Mutations in a minibinder against an HTH deoR-type domain-containing protein

The target is an HTH deoR-type domain-containing protein from Eubacteriales.

Target sequence: MKNAKGFVFKRQQAILKYLKEHKSAQTEDLAKLLNTSNITIRRDFQNLENEGVIKRRYGGAVLIEGALNEDPYFNEEDDERHKIKEAIAKKAAEFIEDGDSIFINSSSTAIKVLEYIKDKRVVVITNNGKVLGMNLSSNIEVILTGGEVYGRKQSMVGDIATQILSKITATKCFLGVSGITANSGISTSVLQETTVNMKMLENCNGPTFILTDSSKIGRHHNFSSGDIDKVNFVITDSNADSSEIQKLKDKGVDILFCK

Starting binder sequence: MLRFDDEEDFLKYLLRRLEFDRGSDKSTFIFILFFIRRHNRAGRGFFSESFYRELFRAFSDDDHDEVRDAIIDFLREMLKQIRSRRSRRRRH

Modelled complex:
Amino acid sequence: MKNAKGFVFKRQQAILKYLKEHKSAQTEDLAKLLNTSNITIRRDFQNLENEGVIKRRYGGAVLIEGALNEDPYFNEEDDERHKIKEAIAKKAAEFIEDGDSIFINSSSTAIKVLEYIKDKRVVVITNNGKVLGMNLSSNIEVILTGGEVYGRKQSMVGDIATQILSKITATKCFLGVSGITANSGISTSVLQETTVNMKMLENCNGPTFILTDSSKIGRHHNFSSGDIDKVNFVITDSNADSSEIQKLKDKGVDILFCK
Amino acid sequence: MLRFDDEEDFLKYLLRRLEFDRGSDKSTFIFILFFIRRHNRAGRGFFSESFYRELFRAFSDDDHDEVRDAIIDFLREMLKQIRSRRSRRRRH
């Protein structure tokens, strides 16, 4: 068993599990359910609000819509969703070649691209801390942005991350998102990730790819992280709403369907 | 990817890729599609939006021979224009 942070982590996961099921919670109800004090729950709510996952309300909290969509702890074991992420990543890998430098953000879909480029000589620049646990071929060089490790995704964010990204230019960019719309561009449920995503788009000299399942198309989340003008291609599954796809095409975005 | 300071050298590189490197066709095609789109936005493109849409459709349907021929014709026309402009500048 780890330290006192392990107990806090488990309690906050239970709070989020409850909010995912019920959408809102009162402080007193959670304190009773989790056998702890109201003060402890209020502190947990403040921490979770600071992470952009909940919004505090009078006497309780509500889950921000879509805040857990890319959280690996809360998106476990859906065989169909896992297969879709694999298909998107495999399709994206088709467009990567020897000598590329690529940006990959903290998306669970985007990081899977690395599993399909093992035979290619590529420099990968990422803020995704989970890359350290991957078994990558020696042909792949990894540059971690560094910065403050944020959330359960182990996303590296903050001024150090964006400062490093300002000094690096990539030939291709692969981002996962919480939402994309023709009118508002790409968005995330995590405020701290917006600046990283913006910098990756700004410092890409070649094609930019949004890697997302169709459920995110037509969705707008709290924190805009890039104008639609910065998006060249979207790689998605075939279940996307045809009206939303057409709106993206009308903005000059090309859609690539995985199979 | 090599950086090119000379647009003519860049276009020659793309032509060589298409003529001799079948193993990276998809990556080359996507980059060329990106390049065409960027040229069109800058007001320097030869292609109508409808032609671009047909080219992208053919690429998406895996009609790679048709896409290859159309892109080669496009790149050759671009090279011809750049060389013509450079010949005029040298005479001045």

All structures and mutation effects described here come from computation, not from experiment.

The first variant combines K26W and F34A, in binder helix 2, and is strongly disfavored by the calculation. In the parent, K26 forms a salt bridge with target E94 and rests against F95, while F34 lies on target G206, P207 and N232. The variant has no reliable predicted placement on the target. Alanine gives up the aromatic surface and tryptophan replaces a charge with bulk, so either could be responsible.

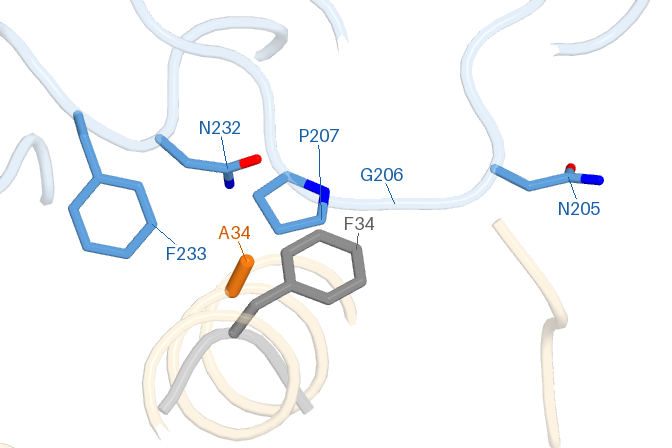
F34A beside target N205, G206, P207, N232 and F233, with the old side chain in gray, the new one in orange and target residues in blue. Here and below, any dashes link polar atoms that lie close in one sampled model; only those that persist from model to model count as bonds in the text.

S27N with F34T makes little difference to the calculation, and the parent is kept. N27 stays against target F95 and E97 but trades the serine's hydrogen bonds to them for one to target K172. The smaller T34 reaches only P207. Elsewhere, binder R17 and R37 lose their salt bridges, while R37 and R38 gain hydrogen bonds to the target backbone, which may offset the losses.

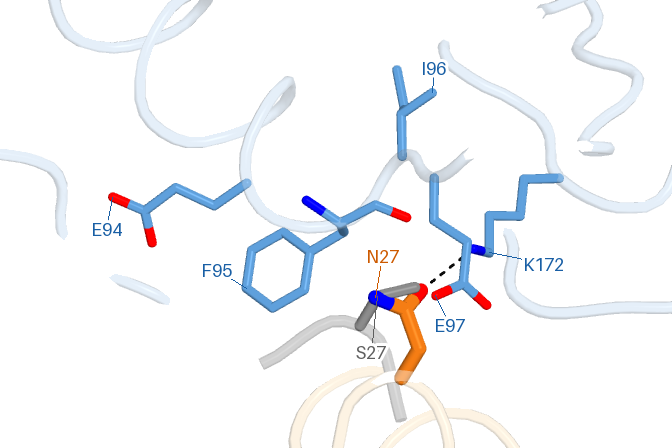
S27N with target E94, F95, I96, E97 and K172.

The calculation favors K26P with F34W, and this variant becomes the parent. P26 still lies against target E94 and F95, giving up the lysine's salt bridge but also its proximity to the like-charged target K91. W34 keeps the phenylalanine's contacts, extends to target N205 and F233, and hydrogen-bonds to N232. A broad ring with an NH donor plausibly suits this partly polar patch, although the gain cannot be assigned to either mutation alone.

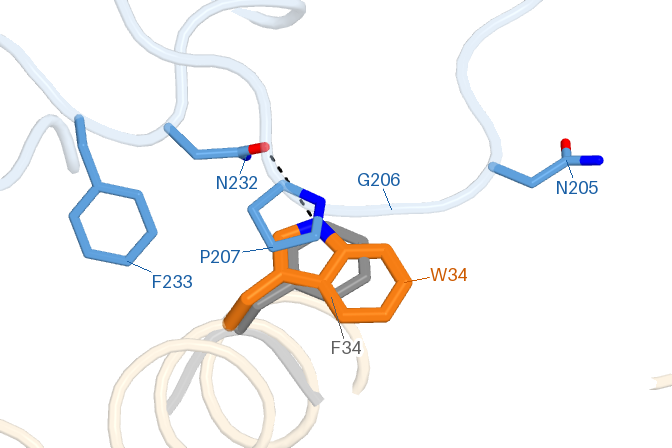
F34W with target N205, G206, P207, N232 and F233.

R17Y with F56E is heavily disfavored. In the parent, R17 in helix 1 pairs with target E97, and F56 in helix 3 sits on target F233, D254 and L256. No dependable model of the complex emerges. Tyrosine cannot keep the salt bridge, and glutamate would bring a negative charge next to D254 and its hydrophobic neighbors, so both changes may do harm.

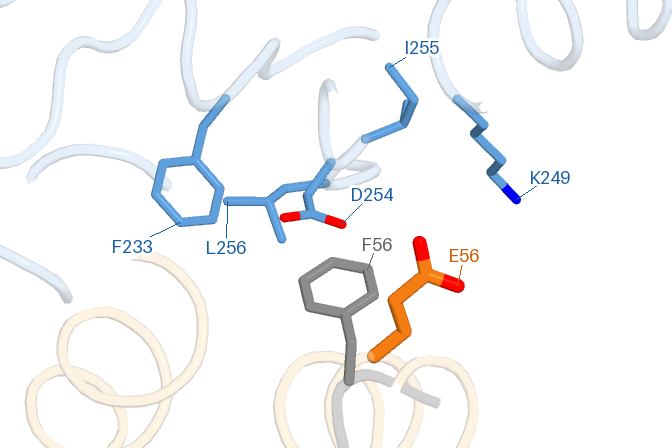
F56E with target F233, K249, D254, I255 and L256.

S27K and I30L, both in helix 2, are together disfavored by the calculation. K27 spreads across target E94 through E97, but loses the serine's hydrogen bond to E97 and comes near the positive target K120. L30 keeps the isoleucine's contacts with target F95, F209 and F233 and adds P207. Wider contact does not help here, perhaps because of the charge repulsion or a poorer fit of leucine among the rings.

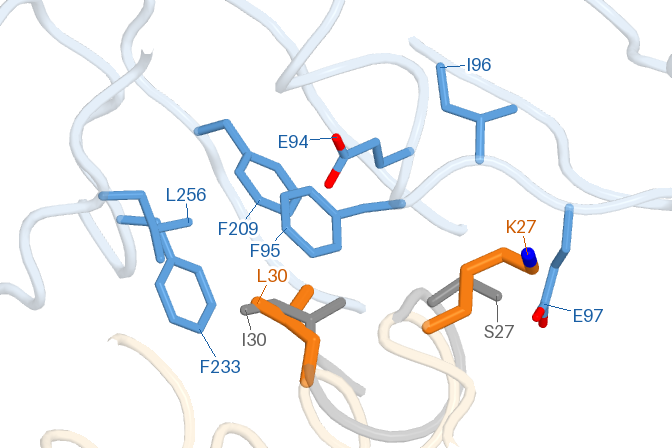
S27K and I30L with target E94, F95, I96, E97, F209, F233 and L256.

R17K with F56Y is strongly disfavored. K17 preserves the salt bridge to target E97. Y56 remains on target D254 and hydrogen-bonds to the backbone of I255, but leaves F233 and L256, and binder S27 no longer packs against E97. One reading is that accommodating the hydroxyl draws the ring off its hydrophobic partners, though the shorter lysine may also contribute.

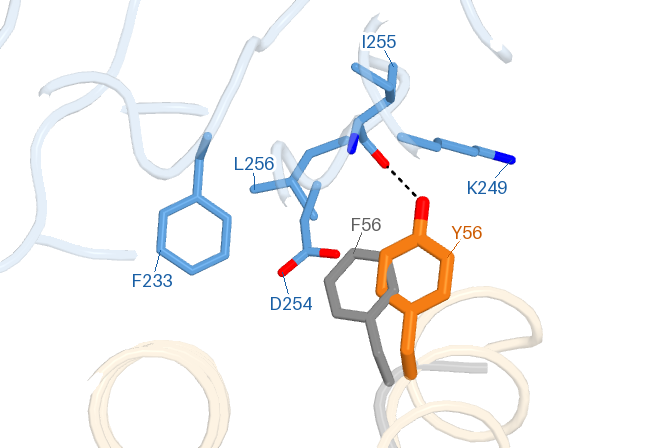
F56Y with target F233, K249, D254, I255 and L256.

Pairing F56Y with M1L is also disfavored by a wide margin. The parent's M1, in the N-terminal loop, only grazes target N205, whereas F56 is well seated on target F233, D254 and L256. This variant cannot be placed on the target with confidence. Tyrosine is common to this variant and the previous one, which makes it the likelier cause, although it is not tested alone.

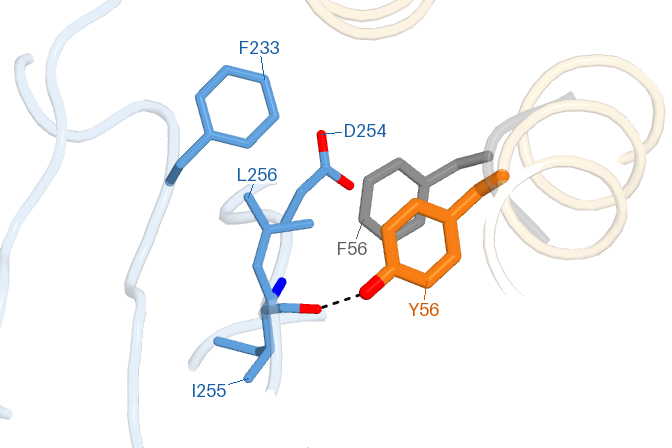
F56Y with target F233, D254, I255 and L256.

The calculation strongly disfavors R41N with Y52F. In the parent, R41 in helix 2 hydrogen-bonds to the backbone of target G252, and Y52 in helix 3 both lies against and hydrogen-bonds to target D254. The variant's binding mode is left uncertain. Phenylalanine lacks the hydroxyl that can donate to the aspartate, and asparagine may be too short to reach G252.

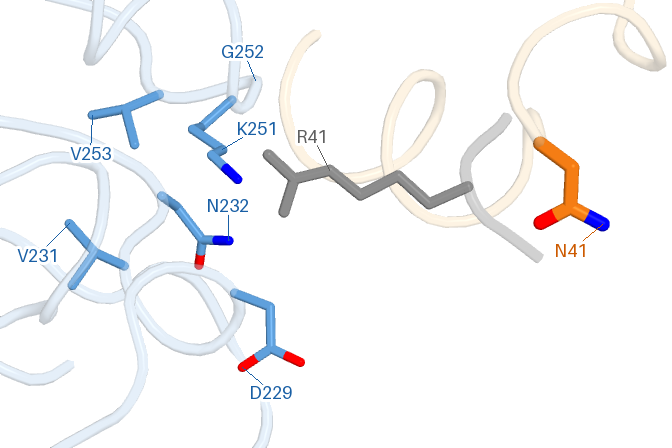
R41N with target D229, V231, N232, K251, G252 and V253.

P26D with R37K is neither favored nor disfavored, so the parent stands. D26 keeps contact with target F95 but puts a negative charge near target E94. In helix 2, K37 maintains the arginine's salt bridge to target D254 and gains a hydrogen bond to the G252 backbone, while binder R41 loses its own. Retaining the positive charge at position 37 may be why this pair is tolerated.

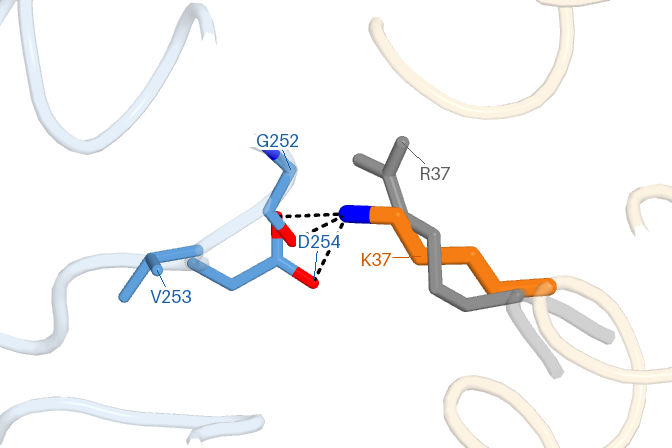
R37K with target G252, V253 and D254.

R37E with Y52I is heavily disfavored by the calculation. The parent's R37 and Y52 both engage target D254, through a salt bridge and a hydrogen bond respectively, and the variant yields no trustworthy complex. Glutamate would turn attraction into repulsion, and isoleucine cannot supply the hydrogen bond, so the pair probably strips D254 of its polar partners.

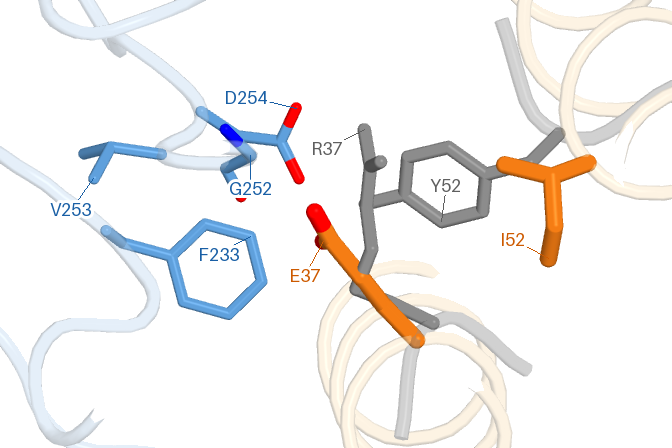
R37E and Y52I, with the variant laid onto the earlier design's pose, beside target F233, G252, V253 and D254.

R17Q with F56L is disfavored. The neutral Q17 loses the salt bridge to target E97 and makes no lasting contact in its place. L56 touches only target D254, where phenylalanine also reaches F233 and L256. Hydrophobic character alone seems insufficient to span this patch, but the missing salt bridge could also account for the outcome.

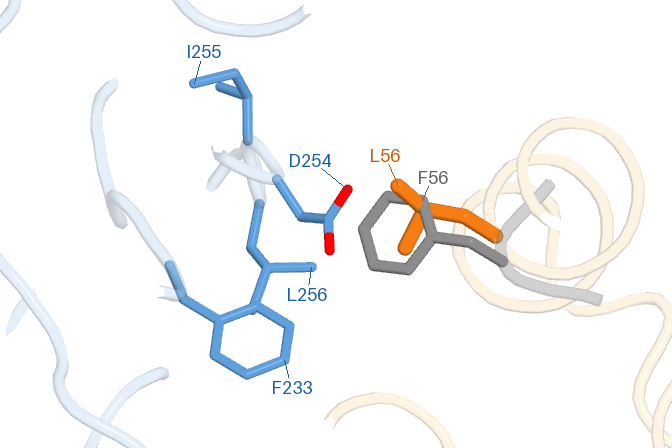
F56L with target F233, D254, I255 and L256.

For S27L with W34I, the calculation is strongly unfavorable. The parent's S27 hydrogen-bonds to target E97, and W34 covers target N205 to P207, N232 and F233. The variant has no convincing predicted fit. Isoleucine lacks the indole's breadth and its hydrogen bond to N232, and leucine may crowd position 27. Since the small T34 is tolerated in an earlier variant, a smaller residue at 34 may not be the whole explanation.

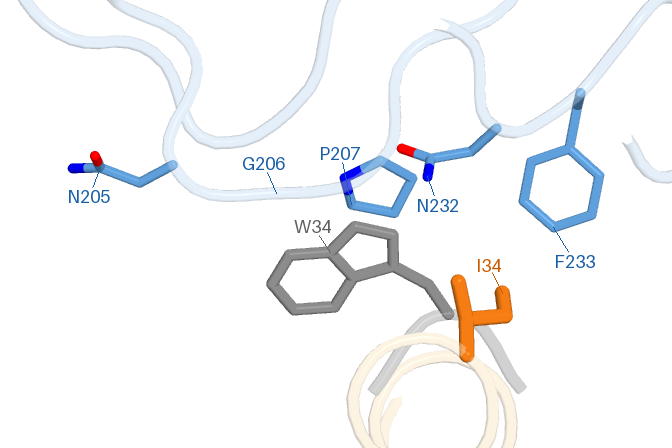
W34I with target N205, G206, P207, N232 and F233.

S27P with R41K is favored by the calculation and is carried forward as the parent. P27 stays against target F95 and E97 without the serine's hydrogen bond. K41 gives up the bond to the target G252 backbone and only brushes D229. These contacts do not explain the gain. Proline may help fix the local backbone of helix 2, but its effect is not separated from that of the lysine.

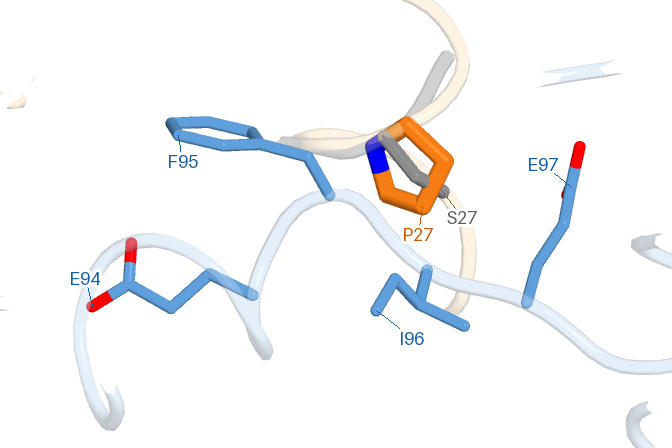
S27P with target E94, F95, I96 and E97.

The calculation favors L18V with R85F, and both mutations are kept. Neither position 18, in helix 1, nor position 85, in helix 4, makes persistent contact with the target before or after the change. The interface contacts therefore offer no explanation, and an effect on the binder's own fold is only a possibility.

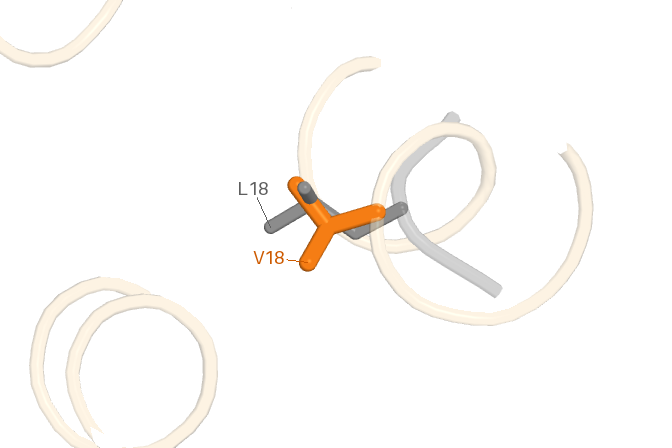
L18V, with no target residue close enough to be drawn.

This last variant is the best overall. It carries L18V, K26P, S27P, F34W, R41K and R85F, is strongly favored over the starting design, and has a confidently predicted interface.

Final binder sequence: MLRFDDEEDFLKYLLRRVEFDRGSDPPTFIFILWFIRRHNKAGRGFFSESFYRELFRAFSDDDHDEVRDAIIDFLREMLKQIRSFRSRRRRH

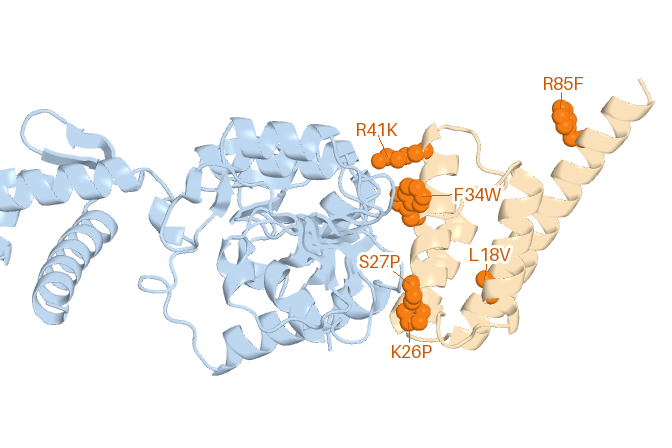
The whole final complex, with the target in pale blue, the binder in pale orange and side chains that differ from the start as orange spheres.

The predictions favor a binder that covers the target's hydrophobic surface at F95, F209, F233 and L256 with helices 2 and 3. In the final model, binder I30 meets F95, F209 and F233, F59 meets F95 and L256, and F56 spans F233 and D254 through L256. Phenylalanine appears preferred at 56, since variants with glutamate, tyrosine or leucine there are all disfavored. At 34, the favored designs use tryptophan, which covers target N205 to P207 and hydrogen-bonds to N232. Compact prolines at 26 and 27 fit against target E94, F95 and E97, and the polar bonds of the original residues there appear dispensable.

Around this surface, the predictions favor positive charges and hydrogen-bond donors facing the target's acids. Binder R17 pairs with target E97, although no variant isolates its contribution. Target D254 takes salt bridges from binder R37 and R53 and a hydrogen bond from Y52, with lysine tolerated at 37. The changes to avoid are acidic side chains near D254, loss of the hydroxyl at 52, replacement of F56, long or bulky residues at 27, and alanine or isoleucine at 34. Each of these preferences is inferred from paired mutations, so the share of any single residue remains uncertain.